# Mutating a nanobody against a YCII-related protein

The target was a YCII-related domain-containing protein from Flaviaesturariibacter, possibly a single domain of it. Its site combined a helical surface with an adjoining strand.

Target sequence: MFLINLTYRVAPDEVDRHLDAHRVFLERGYADGHFICSGPKAPRTGGIILARGDYDSIMRLIAEDPFYVHSVAEYHLQEFQPTMWAKGFDLTPGPSPGGEG

Starting nanobody: QVQLVESGGGLVQPGGSLRLSCAASRSISDFDLVGWYRQAPGKERESVASHSRSDSPSYADSVKGRFTISRDNAKNTVYLQMNSLKPEDTAVYYCTTFYGGRGSASWGQGTQVTVSS

The two are predicted to dock like this:
Amino acid sequence: MFLINLTYRVAPDEVDRHLDAHRVFLERGYADGHFICSGPKAPRTGGIILARGDYDSIMRLIAEDPFYVHSVAEYHLQEFQPTMWAKGFDLTPGPSPGGEG
Amino acid sequence: QVQLVESGGGLVQPGGSLRLSCAASRSISDFDLVGWYRQAPGKERESVASHSRSDSPSYADSVKGRFTISRDNAKNTVYLQMNSLKPEDTAVYYCTTFYGGRGSASWGQGTQVTVSS
Repeated sequence: MFLINLTYRVAPDEVDRHLDAHRVFLERGYADGHFICSGPKAPRTGGIILARGDYDSIMRLIAEDPFYVHSVAEYHLQEFQPTMWAKGFDLTPGPSPGGEG
Repeated sequence: QVQLVESGGGLVQPGGSLRLSCAASRSISDFDLVGWYRQAPGKERESVASHSRSDSPSYADSVKGRFTISRDNAKNTVYLQMNSLKPEDTAVYYCTTFYGGRGSASWGQGTQVTVSS
């Protein structure tokens, strides 16, 4: 699994210019079963995406992110292997059966 | 910082071919991802092709079967072979890289490709 840590490198107005396109990218990542959850940092200095898949699949997704393409954010990708999780959270490989996101 | 210099653009007729080059200032064998992007006038920049460290290429649907990305690690150069070019391929083409699990896209000046009869 991967924790994708985004740090904004532009002013909030420029982030907001690309935010709708970034959300479309996020929706694709959820539909493909790669993204588990995501959200803005508190305070809003960036975002975090929790993802599953192999390294190449995650890198291909990042290459398509409008925040990457337009240099909105700097990325830090941390791989980890989950061995524990909360009841009702399925972190096994592949897409979870769908709740609404 | 990695410096990337794109070259090989030009004017070509529909159905023609070009090979773009992206020369890097450091070893490309360490790159997690190398990508080609393009931007047409008045449009958003879009991904065209990418090549991962595991040597697994990926292509936009609009270029699949026509474009081929490749690496020459000895020359620190990434290539984009573009065949069966169409007017909609007209754009400035950029290469970029991502390494060490960190970074953002770095953009050079790009190279202009114009497909016109």

Residues are numbered sequentially along each chain, not by an antibody scheme. All structures and binding outcomes here were predicted by computer, and none was measured.

In the starting model, the nanobody's CDR1 and CDR2 loops met the target's helical residues Tyr55, Asp56, Met59 and Arg60. CDR3 paired backbone to backbone with the strand at Tyr75 and Leu77, while the framework lay against Val69. Each variant was made from the current lead, the best design so far, and compared with it.

## Leu33Arg, Arg53Glu and Ser56Thr

This variant was predicted to bind more weakly than the starting design, and it had no reliable pose. In CDR1, Leu33 had rested on the target's Met59 and Ala63. In CDR2, Arg53 had only grazed target Tyr55, while Ser56 hydrogen-bonded to target Arg60. A charge on the nonpolar patch may have been costly, but the mutations' effects could not be separated.

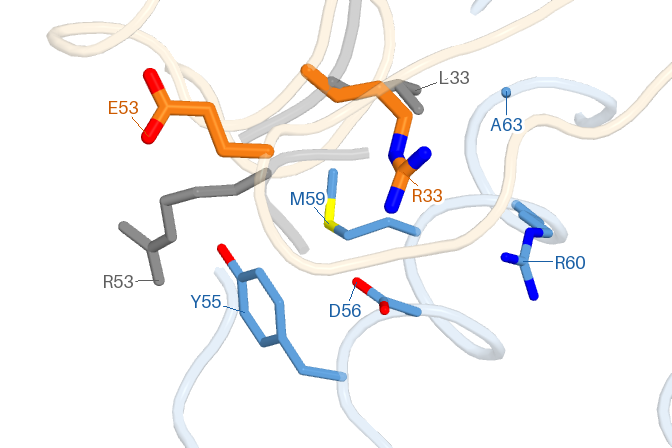
Leu33Arg and Arg53Glu, overlaid on the earlier pose near target Tyr55, Met59 and Ala63, with old side chains gray, new ones orange and target residues blue. Each close-up shows one of several predicted models, with close polar atoms joined by dashes; a bond that most other predictions lack is treated as absent in the text.

## Leu33Lys

Leu33Lys alone also weakened predicted binding, and no dependable pose emerged. Lysine's charged tip probably suited the target's Met59 and Ala63 less well than leucine's compact hydrocarbon did.

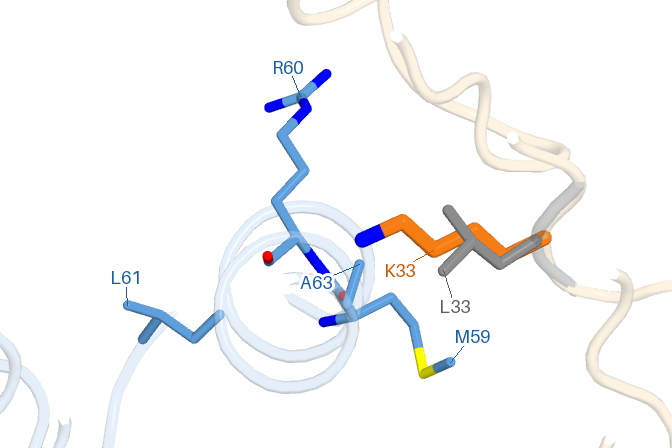
Leu33Lys, overlaid on the earlier pose beside target Met59, Arg60 and Ala63.

## Phe98Asp

With Phe98Asp in CDR3, the nanobody was predicted to bind more weakly and could not be placed with confidence. The phenyl ring had nestled against the target's Met59, Tyr68 and Tyr75. A short carboxylate would presumably cover little of that surface and be costly to strip of water.

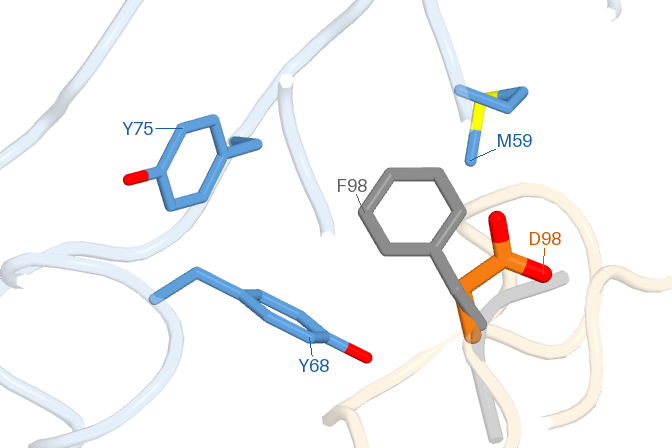
Phe98Asp, overlaid on the earlier pose among target Met59, Tyr68 and Tyr75.

## Gly101Arg, Gly103Val and Ser104Gln

Together these CDR3 mutations were predicted to tighten binding, and the variant became the current lead. Both glycines had held the target strand through backbone hydrogen bonds, which survived. Arg101 added contact with the target's Tyr55 and Leu77 and a salt bridge to Glu79, and Val103 leaned on target Tyr75. Where Ser104 had scarcely reached the target, Gln104 lay against Arg9, Ala73 and Glu74. Added side-chain contact along the strand probably helped, though no single mutation could be credited.

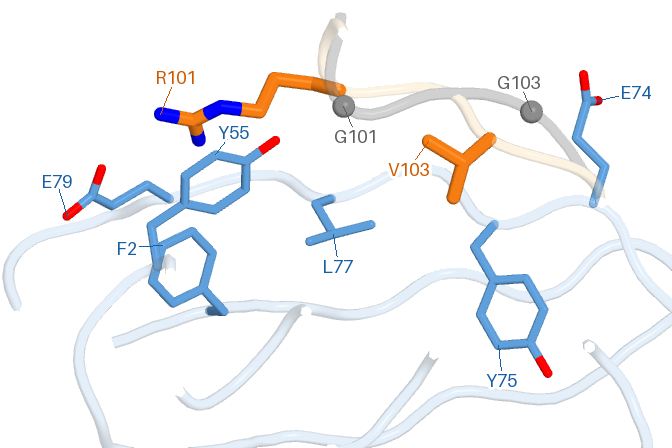
Gly101Arg and Gly103Val beside target Tyr55, Tyr75, Leu77 and Glu79.

## Phe98Trp

Tighter binding was predicted for Phe98Trp, which was carried forward. In the current lead, phenylalanine had touched the target's Met59, Ile62, Ala63 and Tyr68. Tryptophan gave up Ala63 but reached Leu77 and hydrogen-bonded to Tyr55. Its larger ring, with an NH donor, apparently suited a hydrophobic hollow with a polar rim.

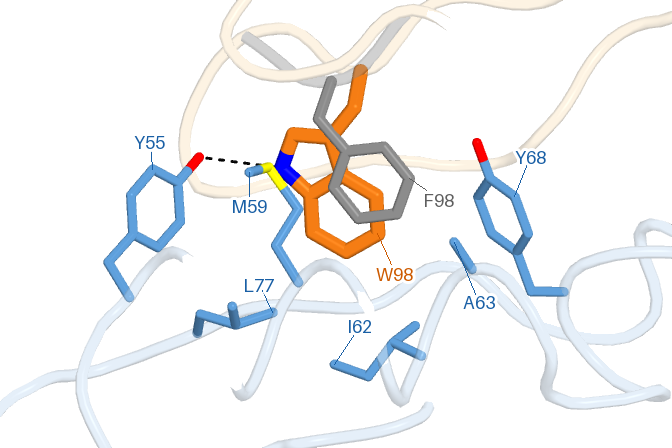
Phe98Trp among target Tyr55, Met59, Ile62, Tyr68 and Leu77.

## Ser56Gly

The Ser56Gly variant was predicted to bind more tightly and took over as the current lead. Glycine kept serine's backbone hydrogen bond to the target's Arg60, and nearby binder Ser52 gained one to target Asp56. Glycine's flexibility may have let CDR2 settle more favorably.

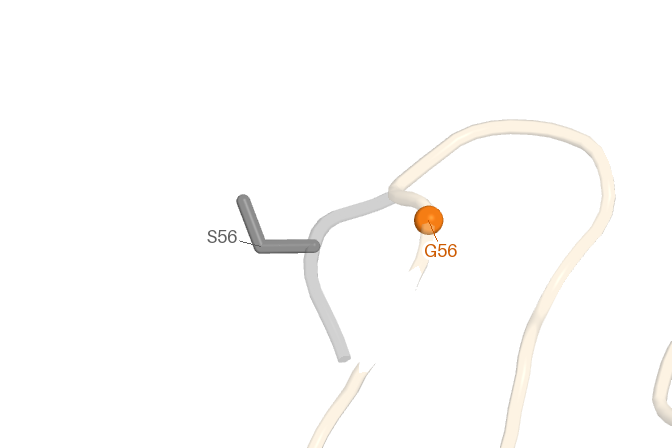
Ser56Gly, with no target residue close enough to be drawn.

## Ser54Thr, Gly56Ser and Gly100Ile

Predicted binding became much weaker with this combination, which yielded no trustworthy pose. Ser54 had hydrogen-bonded to the target's Asp56, and the backbones of Gly56 and Gly100 to its Arg60 and Tyr55, respectively. Restoring Ser56 undid the previous mutation, and branched side chains may have crowded the other positions, but the individual costs were unknown.

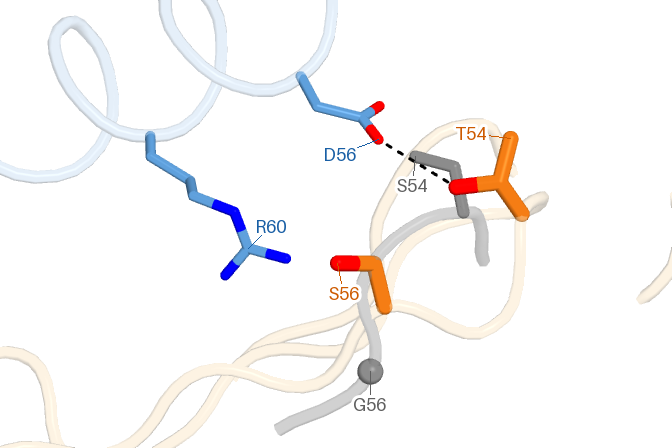
Gly56Ser and Ser54Thr near target Asp56 and Arg60.

## Ala105Trp

Ala105Trp, in CDR3, was predicted to bind far more weakly. Alanine had sat against the target's Tyr68, its backbone hydrogen-bonded to Ser71. Tryptophan reached further, to Arg9, Ala73 and Glu74, but the pose shifted. The binder's Tyr37, Ser52 and Gly100 lost hydrogen bonds, suggesting that room for the ring came at the expense of the wider interface.

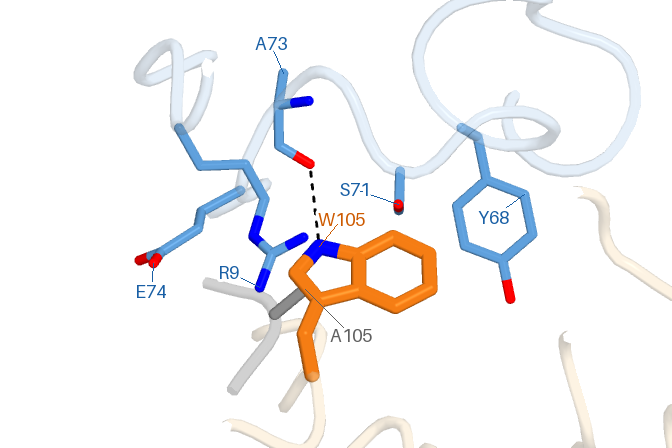
Ala105Trp near target Arg9, Tyr68, Ser71 and Glu74, with the old binder overlaid on the new pose.

## Ala105His

Ala105His likewise gave much weaker predicted binding. Histidine still touched the target's Tyr68, but the backbone bond to Ser71 disappeared, as did the salt bridge from binder Arg102 to target Glu74. Even this smaller ring seemed too bulky.

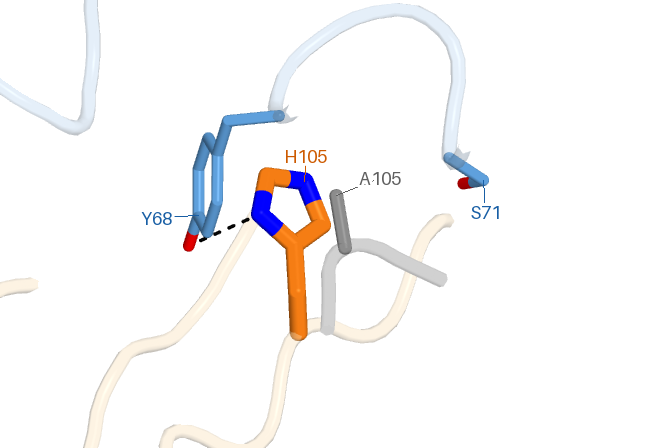
Ala105His beside target Tyr68 and Ser71.

## Ser52Thr, Ser54Gly and Pro57Leu

These CDR2 mutations produced a variant predicted to bind more weakly. Thr52 kept the hydrogen bond to the target's Asp56 and added packing, but lost the bond to Arg60. Gly54 no longer bonded to Asp56, and Leu57, like the proline, only brushed Arg60. The thinner polar network was a plausible cause, though no mutation was tested alone.

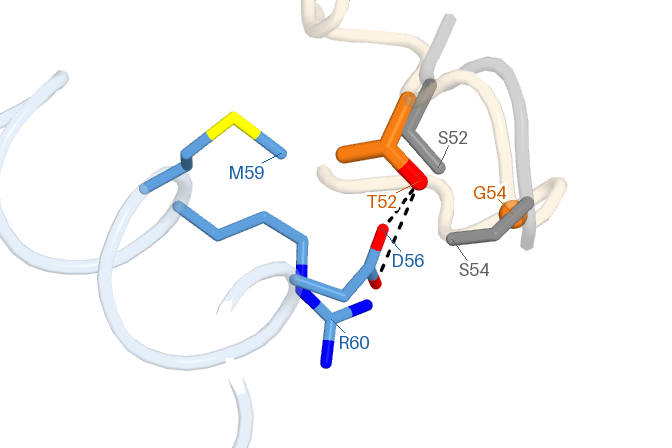
Ser52Thr and Ser54Gly near target Asp56, Met59 and Arg60.

## Asp32Gly

A much weaker interaction was predicted for Asp32Gly in CDR1. Aspartate had hydrogen-bonded to the target's Tyr55 and lain against it and Met59, whereas glycine made only glancing contact. Binder Trp98 also lost its hold on target Tyr55 and Leu77, so Asp32 may have helped organize that corner of the interface.

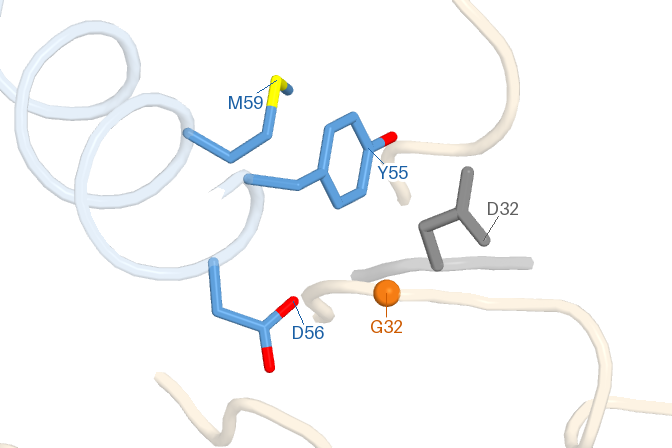
Asp32Gly near target Tyr55, Asp56 and Met59.

## Leu33Tyr

The Leu33Tyr variant was predicted to bind much more weakly. Leucine had touched the target's Met59 and Arg60 in the current lead, while tyrosine touched Met59 and Ala63. This small exchange did not explain so large a decline.

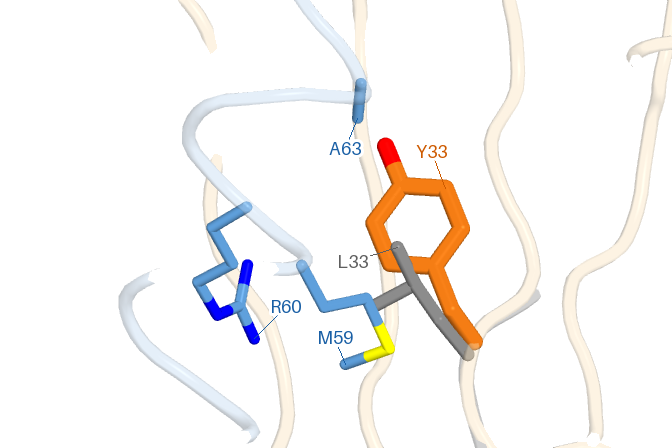
Leu33Tyr beside target Met59, Arg60 and Ala63.

## Ser52Gly, Arg101Pro and Ala105Pro

This variant was predicted to bind far more weakly and lacked a credible pose. Gly52 removed the hydroxyl that had served the target's Asp56 and Arg60, and Pro101 removed the charge that had paired with its Glu79. Proline also lacks a backbone NH and restricts the chain, which may have disrupted bonding from positions 101 and 105 to target Leu77 and Ser71. Any of these changes could have contributed.

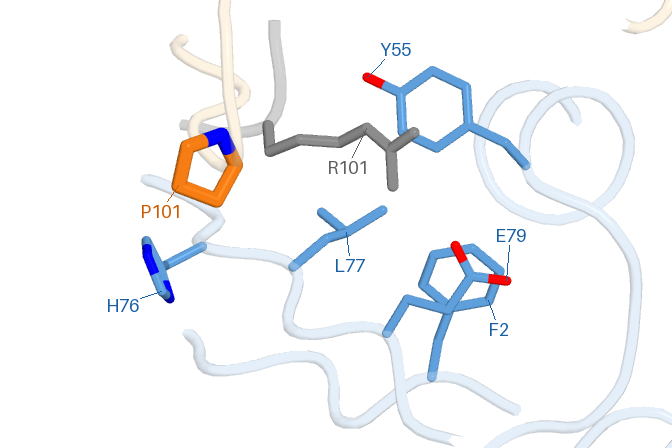
Arg101Pro near target Tyr55, Leu77 and Glu79.

## Gln104Asp

Gln104Asp sharply weakened predicted binding. Aspartate formed a salt bridge with the target's Arg9, but lost glutamine's contact with Ala73 and its hydrogen bond to the Ser71 backbone. Binder Arg102 also lost its bond to target His76. The shorter side chain cannot donate a hydrogen bond when ionized, and its charge may have been unwelcome beside target Glu74.

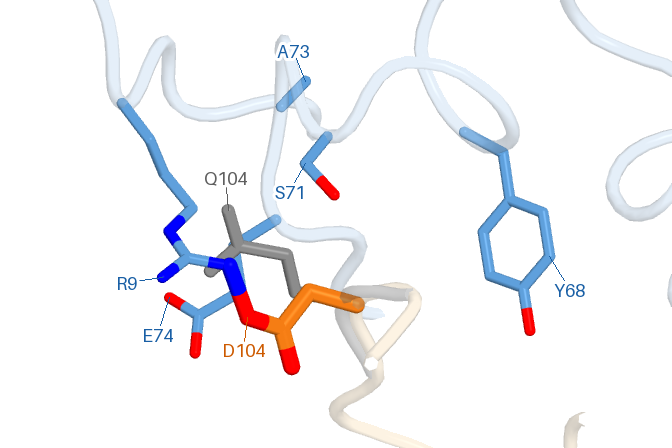
Gln104Asp among target Arg9, Ser71, Ala73 and Glu74.

## Trp98Leu

With Trp98Leu, the nanobody was predicted to bind more weakly. Leucine met the target's Met59, Ile62, Ala63 and Tyr68, as phenylalanine had, but neither reached Leu77 nor hydrogen-bonded to Tyr55. Hydrophobicity alone apparently could not replace tryptophan's reach and donor group.

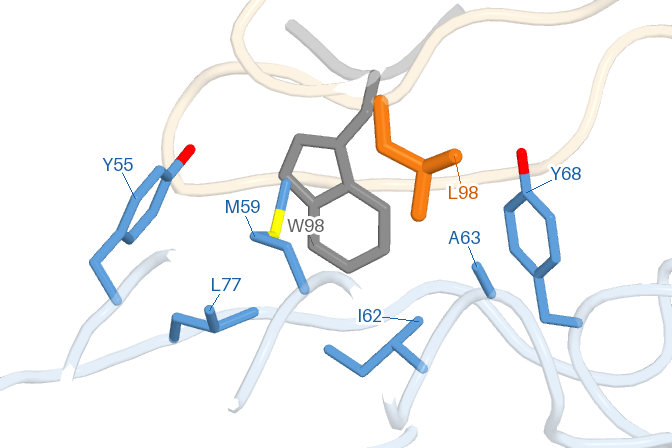
Trp98Leu among target Tyr55, Met59, Ile62, Tyr68 and Leu77.

## Asp32Val

Much weaker binding was predicted for Asp32Val. Valine touched the target's Tyr55 and Asp56 but could not supply aspartate's hydrogen bond. As with glycine here, binder Trp98 lost its links to target Tyr55 and Leu77, which suggested that the carboxylate mattered more than simply filling the space.

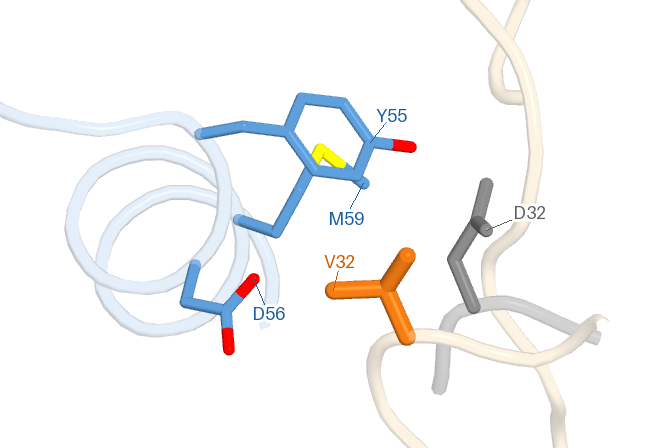
Asp32Val near target Tyr55, Asp56 and Met59.

## What the predictions favor

The best design carried Ser56Gly, Phe98Trp, Gly101Arg, Gly103Val and Ser104Gln. It was predicted to bind far more tightly than the starting nanobody, although confidence in its modelled interface was only moderate.

Final nanobody: QVQLVESGGGLVQPGGSLRLSCAASRSISDFDLVGWYRQAPGKERESVASHSRSDGPSYADSVKGRFTISRDNAKNTVYLQMNSLKPEDTAVYYCTTWYGRRVQASWGQGTQVTVSS

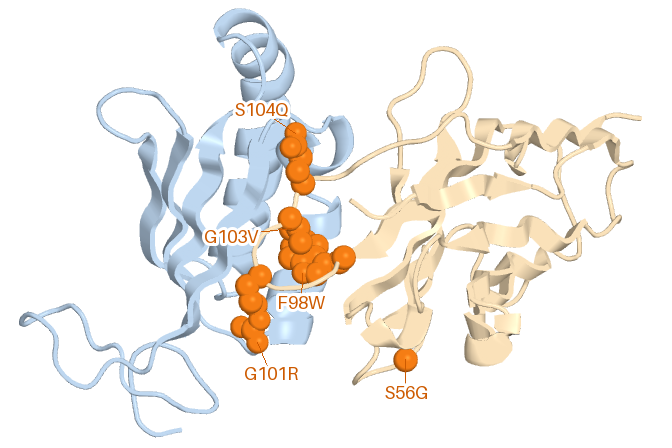
The final complex, with the target pale blue, the binder pale orange and side chains that differ from the start shown as orange spheres.

Against the target's helical face, the predictions favor tryptophan at binder position 98, covering Met59, Ile62, Tyr68 and Leu77 and bonding to Tyr55. They also favor aspartate at 32 as a further partner for Tyr55, and leucine at 33 against Met59. Near target Asp56 and Arg60, they favor glycine at 56 and, less certainly, serines at 52 and 54.

Along the target strand, they favor intact backbone pairing, with the jointly introduced Arg101, Val103 and Gln104 adding side-chain contact and a small alanine at 105. The binder's framework residues Tyr37, Arg45 and Trp107 supported the interface around target Ala63, Val69 and Ser71, but were never varied.

The changes to avoid, on these predictions, are a positive charge or tyrosine at 33, a smaller or charged residue at 98, loss of the carboxylate at 32, aspartate at 104 and bulky rings at 105. Prolines in the strand-binding part of CDR3 are also suspect, though they were tried only in combination.